# Mutating a nanobody against phosphopantothenoylcysteine decarboxylase

The target is a bacterial phosphopantothenoylcysteine decarboxylase, shown as a sequence that may cover only one domain: MLLRDRKMIVTGGPTREWLDPVRFISNPSTGRMGVAIAEACFGRSKDTVFIHGPIYAELLNAKKFRCTPVETTEDMLKAVLKELEENSVLIMAAAPADYSPENKVVKK

The starting nanobody, numbered sequentially like the target, is: QVQLQESGGGLVQAGGSLRLSCAASGNIFSRNINGWYRQAPGKEREFVAAILSDGRTLYADSVKGRFTISRDNAKNTVYLQMNSLKPEDTAVYYCASVQNGYWGQGTQVTVSS

Folding the sequences together gives this model.
Amino acid sequence: MLLRDRKMIVTGGPTREWLDPVRFISNPSTGRMGVAIAEACFGRSKDTVFIHGPIYAELLNAKKFRCTPVETTEDMLKAVLKELEENSVLIMAAAPADYSPENKVVKK
Amino acid sequence: QVQLQESGGGLVQAGGSLRLSCAASGNIFSRNINGWYRQAPGKEREFVAAILSDGRTLYADSVKGRFTISRDNAKNTVYLQMNSLKPEDTAVYYCASVQNGYWGQGTQVTVSS
Repeated sequence: MLLRDRKMIVTGGPTREWLDPVRFISNPSTGRMGVAIAEACFGRSKDTVFIHGPIYAELLNAKKFRCTPVETTEDMLKAVLKELEENSVLIMAAAPADYSPENKVVKK
Repeated sequence: QVQLQESGGGLVQAGGSLRLSCAASGNIFSRNINGWYRQAPGKEREFVAAILSDGRTLYADSVKGRFTISRDNAKNTVYLQMNSLKPEDTAVYYCASVQNGYWGQGTQVTVSS
């Protein structure tokens, strides 16, 4: 249950990790869970921000919560850390890359 | 109720080192993002370093290469090793449990020239 005095920081969607200008590593995610969580938080909390990787723009049509698009896991983390306040709650629904660089499978 | 307690601050000459510790009263670090922030007088609180649940780390550009964040899950403690300290590193340093929004009371670090 979300408190009226809390700032909600919700992550969603995948991230991309660029190995060079052409190749990246990413996990599958549509972002639907993150959007649903952010929508449930909006209006019930002091503030709601949805920090998200690449997702279909249609998922965000007519949504009223603040959105911060990011591409990489590092950028997502920087955005989360910039938004962090006392009494913030982070809900991680994003699917960031789970592997270290030496263990990642390269997509072509 | 979970409490975060920083320790290890103090006065140190420029070029010196300090290690900050953040102990939690509960088991809250092992699957969370943990971070260090700092606030100098008259300035906004700024991000310093973070460690993810899987061990990856992130640093502010101003401290990269000089500071190292680490975590000891068995001791429920997060550390910030600060090397090559500069007067501009002078601040109150806070630890935070990012997912829960818990913050410590802060520890003063003063770097003299």

All structures and binding effects described here are computed predictions, not experimental findings.

## Round 1: N32F and Q99D

The binder's N32, in CDR1, has no steady partner. Its Q99, in CDR3, rests against target L90 and forms a backbone hydrogen bond with it. What the pair of mutations produces is weaker predicted binding, so the starting design stays. The variant cannot be placed reliably on the target, leaving no contacts to explain the loss.

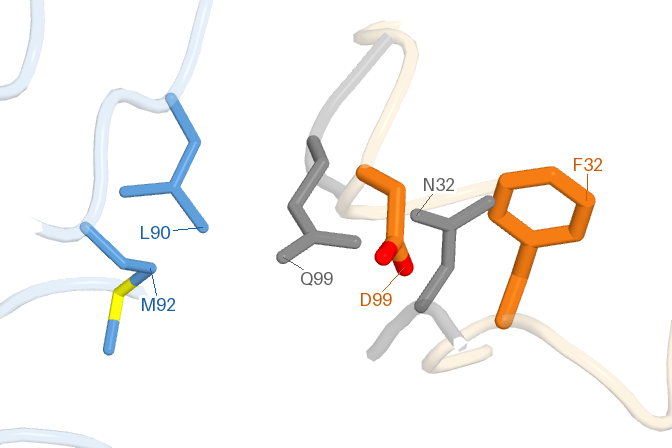
Q99D and N32F near target L90 and M92, with old side chains in gray, new ones in orange and target residues in blue. These views use one predicted model apiece and draw its polar contacts as dashes; the discussion ignores those that don't recur across predictions.

## Round 2: N32F, I33M and Q99D

The same two mutations are joined by one at I33, a CDR1 residue that only grazes target L77 and L90. Carrying all three, the binder forms a stronger predicted interaction than the starting design, and this becomes the best design so far.

F32 lies against target L77, L90 and M92, M33 reaches target L81, and D99 keeps the backbone bond to L90. Only I33M separates this variant from the previous one, so it makes the difference in this combination. Flexible methionine may let the phenyl ring settle onto the hydrophobic patch.

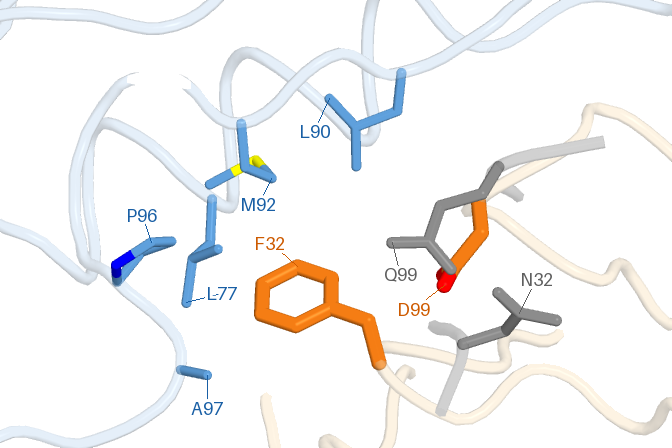
N32F and Q99D with target L77, L90 and M92.

## Round 3: R56M

In CDR2, the binder's R56 lies against target Y99 and hydrogen-bonds to it. R56M is predicted to render the binder far less potent at binding than the best design so far, and is discarded. No dependable binding mode emerges. Methionine keeps much of arginine's length but lacks its guanidinium group, whose polar interactions may matter here.

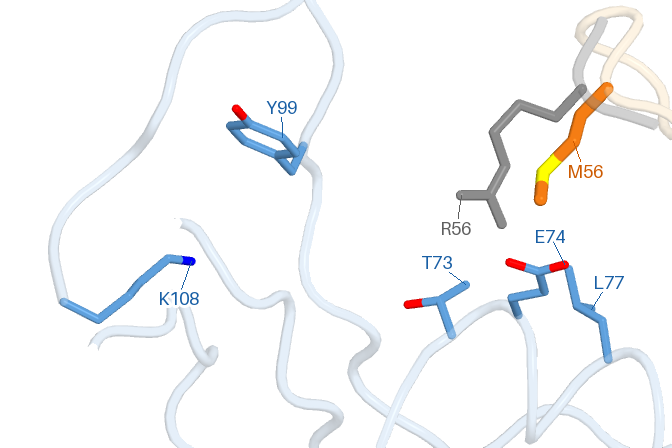
R56M with target T73, E74, L77 and Y99.

## Round 4: D54L

The binder's D54, also in CDR2, just brushes target D98. Under D54L, interaction with the target is expected to be strongly disfavoured, and aspartate stays. The modelled complex is uncertain, and so faint a contact does not explain the loss. A small polar residue may suit this loop better than a larger hydrophobic one.

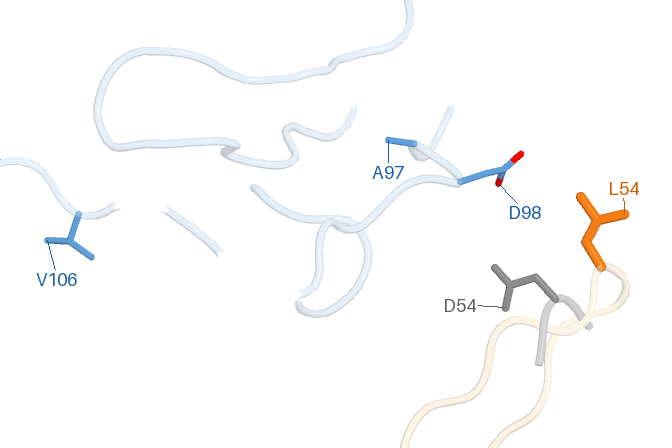
D54L with target A97, D98 and V106.

## Round 5: D99L

The binder's D99 holds target L90 through a backbone hydrogen bond. What D99L produces is much weaker predicted binding, and it is set aside. The variant finds no reliable placement. Leucine offers the same backbone groups, so the side chain probably matters indirectly, perhaps through the shape of CDR3.

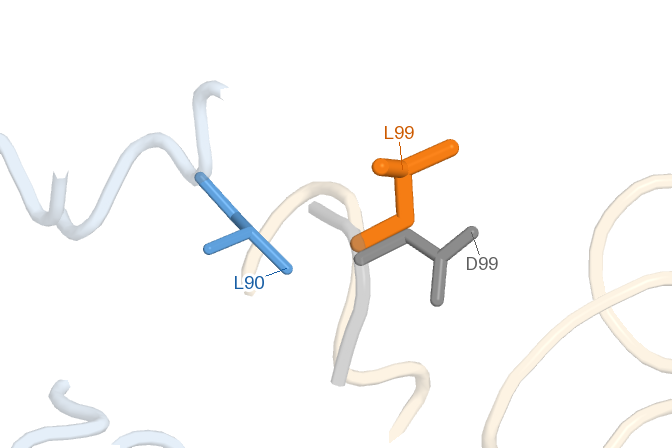
D99L beside target L90.

## Round 6: L52Q and D54Y

In CDR2, L52 rests against target L77, while D54 skims target D98. Carrying L52Q and D54Y, the binder forms a weaker modelled interaction than the best design so far, and neither is kept. Q52 still reaches L77, but Y54 finds no steady partner. A polar amide may be a poorer neighbour for leucine, though the two effects cannot be separated.

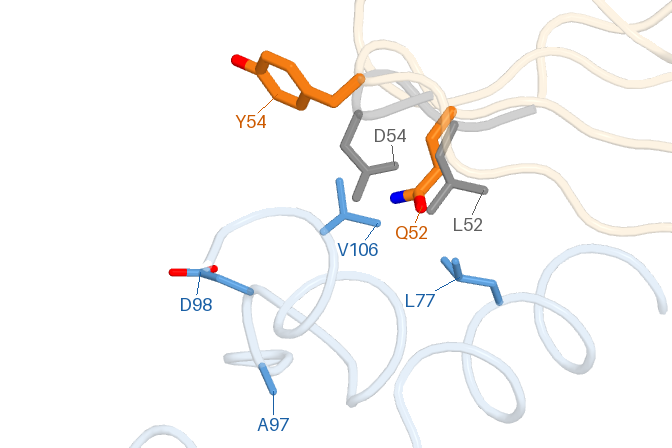
D54Y and L52Q with target L77, A97 and D98.

## Round 7: N100D

The binder's N100, in CDR3, makes only glancing contact with target R6 and S88. N100D is predicted to make the binder more potent at binding, and the variant becomes the best design so far.

The backbone of D100 hydrogen-bonds to target R6. Elsewhere, the binder's K64 no longer sits close to the like-charged target K78. Aspartate adds negative charge near an arginine with almost no change in size, which may steady the loop, although no salt bridge is seen.

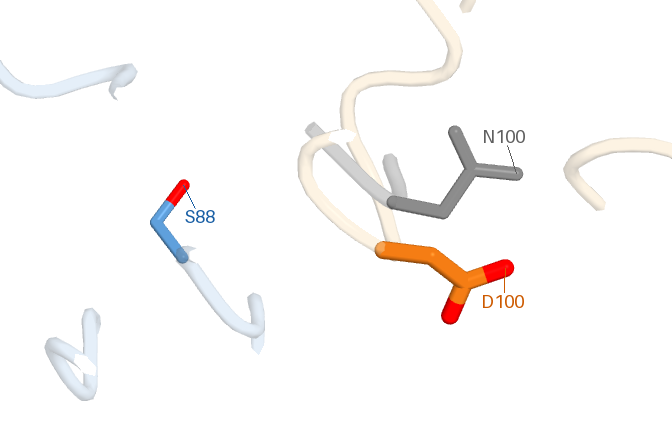
N100D beside target S88.

## Round 8: R56L, D99Y and D100L

The binder's R56 now lightly touches target T73, A97, S100 and N103. Its D99 and D100 bond through their backbones to target L90 and R6, respectively. Under the three mutations, the predicted interaction is strongly disfavoured, and all are dropped. No trustworthy complex results. Each replaces a charged side chain with a more hydrophobic one, but their shares of the loss are unknown.

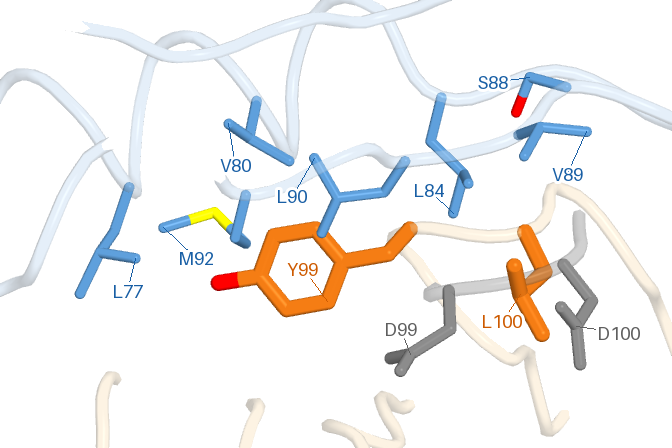
D99Y and D100L, laid onto the earlier design's pose, with target S88, V89 and L90.

## Round 9: L58E

The binder's L58, in CDR2, lies against target L77. What L58E produces is far weaker computed binding, so leucine remains. The variant has no well-defined position on the target. Glutamate probably spoils a close hydrophobic fit, and having target K78 nearby evidently does not compensate.

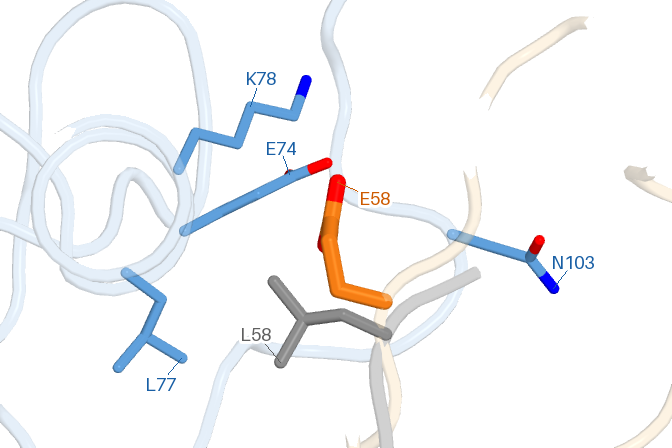
L58E with target E74, L77 and K78.

## Round 10: V98I, D99W and D100H

In CDR3, V98 touches target L84, and D99 and D100 make their backbone bonds to target L90 and R6. Carrying these mutations, the binder forms a much weaker predicted interaction than the best design so far, which stands. The binding mode is unresolved. All three side chains grow, possibly crowding a loop that must approach the target closely.

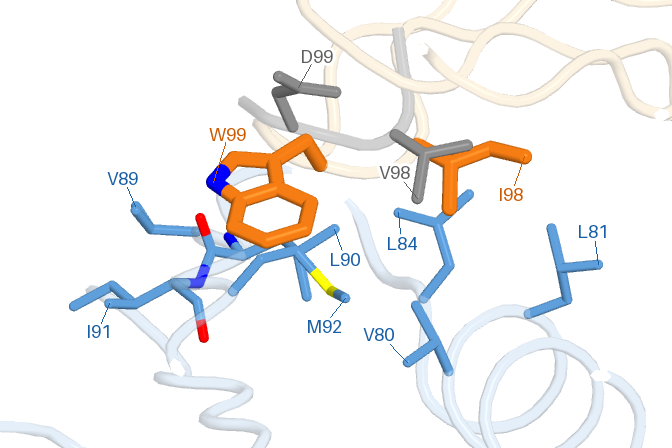
D99W and V98I, laid onto the earlier design's pose, with target L81, L84 and L90.

## Round 11: F32V, L58D and G101Y

The binder's F32 covers target L77, L90 and M92, and its L58 meets L77. In CDR3, G101 forms backbone hydrogen bonds with target N87 and S88. Together the mutations are predicted to leave the binder far less potent at binding, and none is retained. No reliable placement is found. A smaller residue at 32, a charge at 58 or a ring replacing glycine could each contribute.

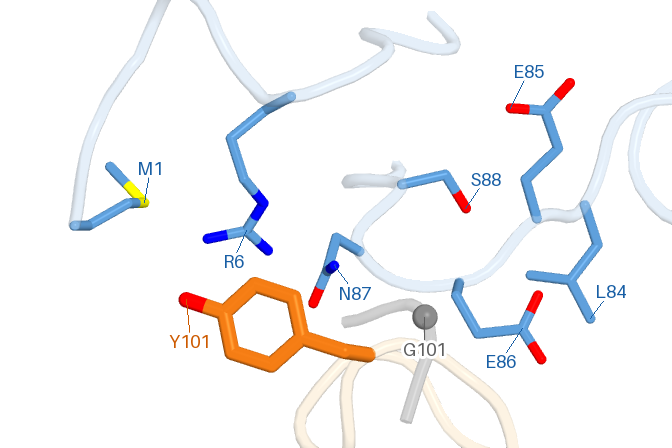
G101Y, laid onto the earlier design's pose, with target E86, N87 and S88.

## Round 12: L58F

This mutation exchanges the binder's L58, the neighbour of target L77, for an aromatic residue. Under L58F, the modelled interaction is strongly disfavoured, and the best design so far is unchanged. The complex is again uncertain. Since glutamate and phenylalanine both fare badly here, the site seems to need leucine's shape as well as its hydrophobicity.

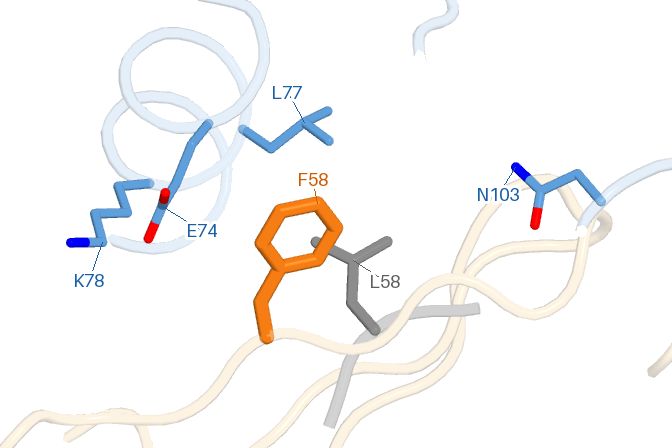
L58F with target E74, L77 and K78.

## Round 13: D54W and V98S

The binder's D54 now has no steady partner, whereas its V98 sits against target L84. What D54W and V98S produce is much weaker predicted binding, and both are discarded. The variant does not settle into a dependable pose. Serine may give up hydrophobic contact with L84, and tryptophan may be too bulky for CDR2.

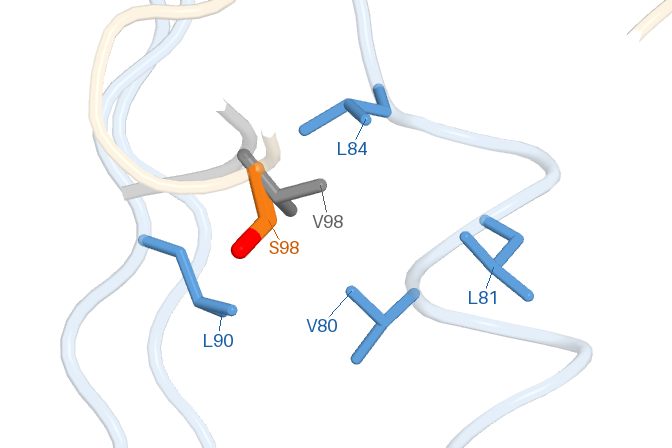
V98S with target V80, L81, L84 and L90.

## Round 14: F32L and R56K

The binder's F32 spans target L77, L90 and M92, while its R56 grazes target T73, A97, S100 and N103. Carrying F32L and R56K, the binder forms a far weaker predicted interaction than the best design so far, and neither is kept.

Neither new residue makes steady contact. The binder's L58 gains target E74, but its K64 again approaches target K78. Leucine may lack the reach of the phenyl ring, though the lysine substitution could share responsibility.

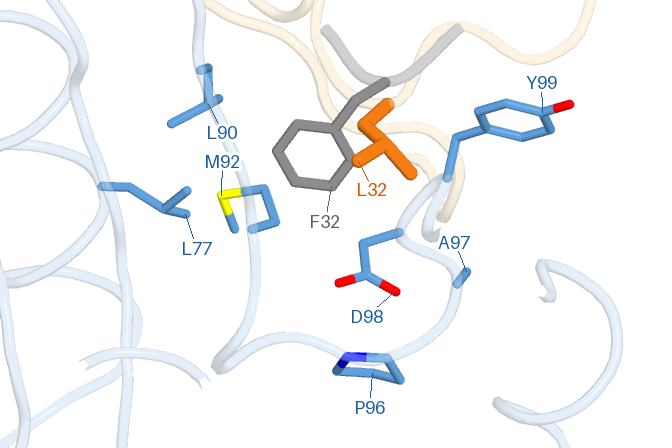
F32L with target L77, L90 and M92.

## Round 15: L52K and G101E

The binder's L52 contacts target L77, and its G101 pairs with the backbone of target N87 and S88. The two mutations are expected to make the binder much less potent at binding, and are dropped. No convincing complex emerges. Lysine would bring charge to a hydrophobic contact, while glutamate would add bulk and negative charge near target E85 and E86. Either could be costly.

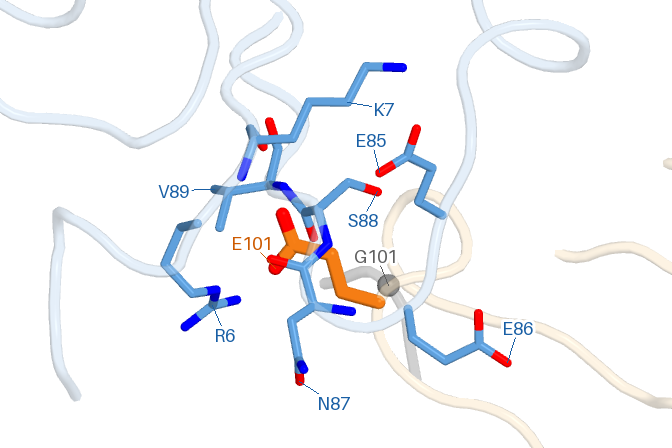
G101E, laid onto the earlier design's pose, with target E85, E86, N87 and S88.

## Round 16: V98F

The binder's V98, which leans on target L84, is here changed alone. Under V98F, the computed interaction is strongly disfavoured, so valine stays. The variant cannot be positioned with confidence. Together with the isoleucine and serine variants, which carry other mutations, this suggests a snug space for a small hydrophobic residue.

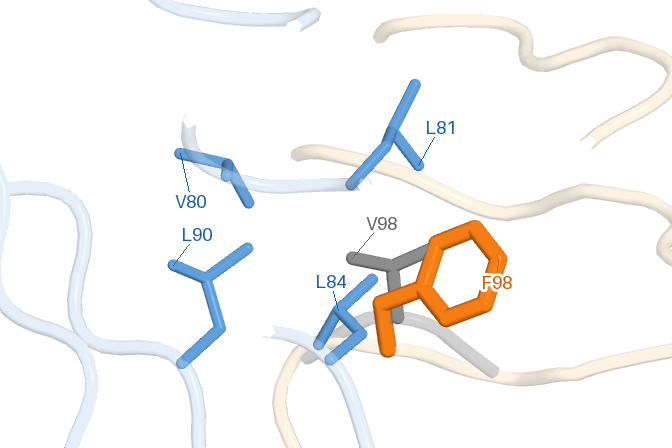
V98F with target V80, L81, L84 and L90.

## Round 17: N34V and D54T

Neither the binder's N34, in CDR1, nor its D54 has a steady target contact. What N34V and D54T produce is tighter predicted binding, and the variant becomes the best design so far.

V34 makes no steady contact, T54 just grazes target E102, and the binder's R56 now rests against target T73. These modest changes do not fully explain the gain. Valine may stabilise the binder's strand, or threonine may keep position 54 small and polar while removing charge near acidic target residues.

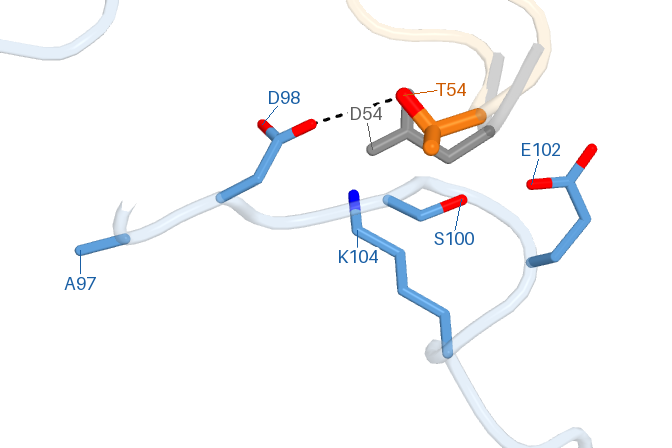
D54T with target A97, D98 and E102.

## Round 18: F29Q and Y102S

The binder's F29, in CDR1, and Y102, in CDR3, both lack steady partners. Carrying F29Q and Y102S, the binder forms a predicted interaction that roughly matches the best design so far, which is retained. Neither new residue engages the target steadily, although the binder's Q1 gains a hydrogen bond to target N87 and its R56 reaches target L77. Both positions probably tolerate change because they contribute little to the interface.

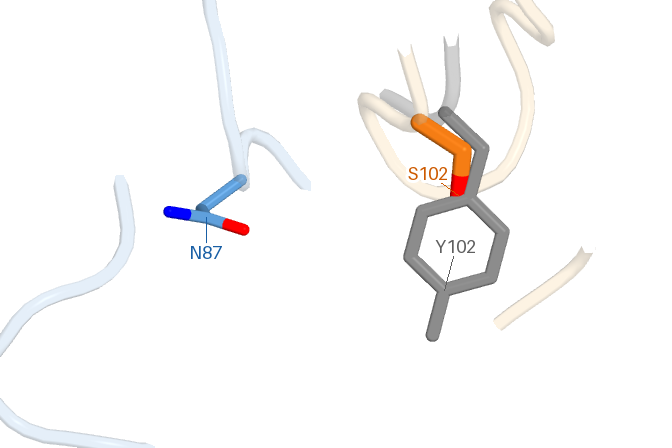
Y102S near target N87.

## Round 19: S53Y and D99Q

The binder's S53, in CDR2, has no steady contact, and its D99 bonds to the backbone of target L90. S53Y with D99Q is predicted to render the binder far less potent at binding, and the pair is discarded.

Y53 finds no steady partner, Q99 keeps the backbone bond, and the binder's V98 gains target L81. However, F32 loses target L77, L90 and M92. That lost packing probably accounts for the decline, though either mutation could cause it.

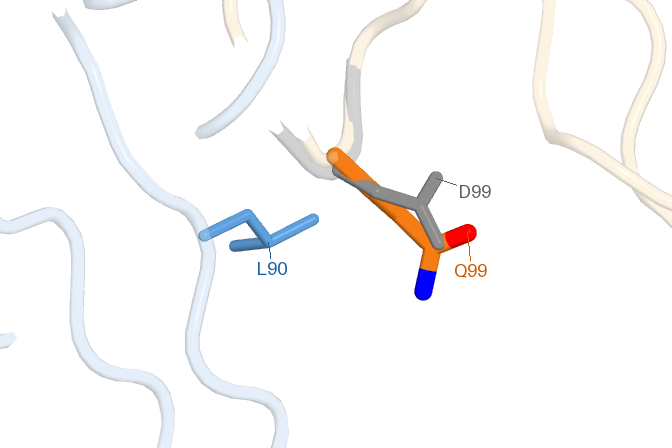
D99Q beside target L90.

## The final design

The best design overall comes from round 17 and carries N32F, I33M, N34V, D54T, Q99D and N100D. Its predicted binding is far better than that of the starting nanobody, and its modelled interface is moderately confident.

Its sequence is: QVQLQESGGGLVQAGGSLRLSCAASGNIFSRFMVGWYRQAPGKEREFVAAILSTGRTLYADSVKGRFTISRDNAKNTVYLQMNSLKPEDTAVYYCASVDDGYWGQGTQVTVSS

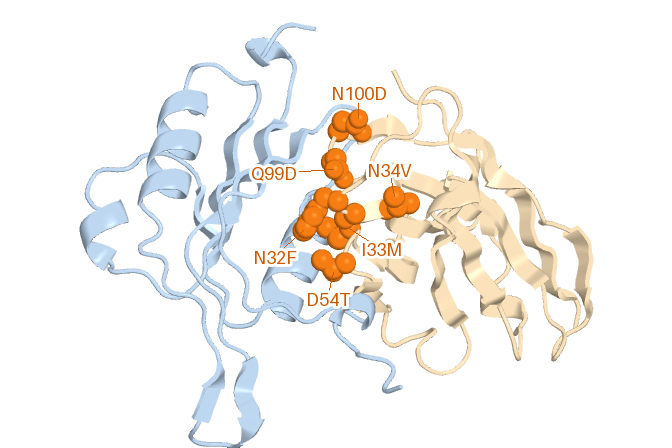
The final complex, with the target in pale blue, the binder in pale orange and side chains that differ from the start as orange spheres.

## What the target wants from a binder

The predictions favor well-fitted hydrophobic cover for target L77, L81, L84, L90 and M92. The binder's F32 spans L77, L90 and M92, while M33 bridges L77 and L81. Leucines at 52 and 58 flank L77, F47 and A50 meet L81, and V98 joins Y37 and W103 around L84. Shape appears to matter: an aromatic ring suits position 32, but not 58 or 98.

They also favor a CDR3 that can hydrogen-bond through its backbone to target L90, R6, N87 and S88, with aspartate at 99 and 100 and glycine at 101. In the framework, Y37 bonds to the backbone of target L81, and R45 forms a salt bridge with target E86. In CDR2, arginine is preferred at 56, beside target T73, and a small polar residue at 54.

The changes to avoid, on these predictions, are charges at 52 or 58, smaller residues at 32, and added bulk at 54 or across 98 to 101, although several of these were tried only in combination. Binder positions 29 and 102 appear tolerant. The binder's K64 remains near target K78 in the final design, a possible repulsion that no mutation tests directly.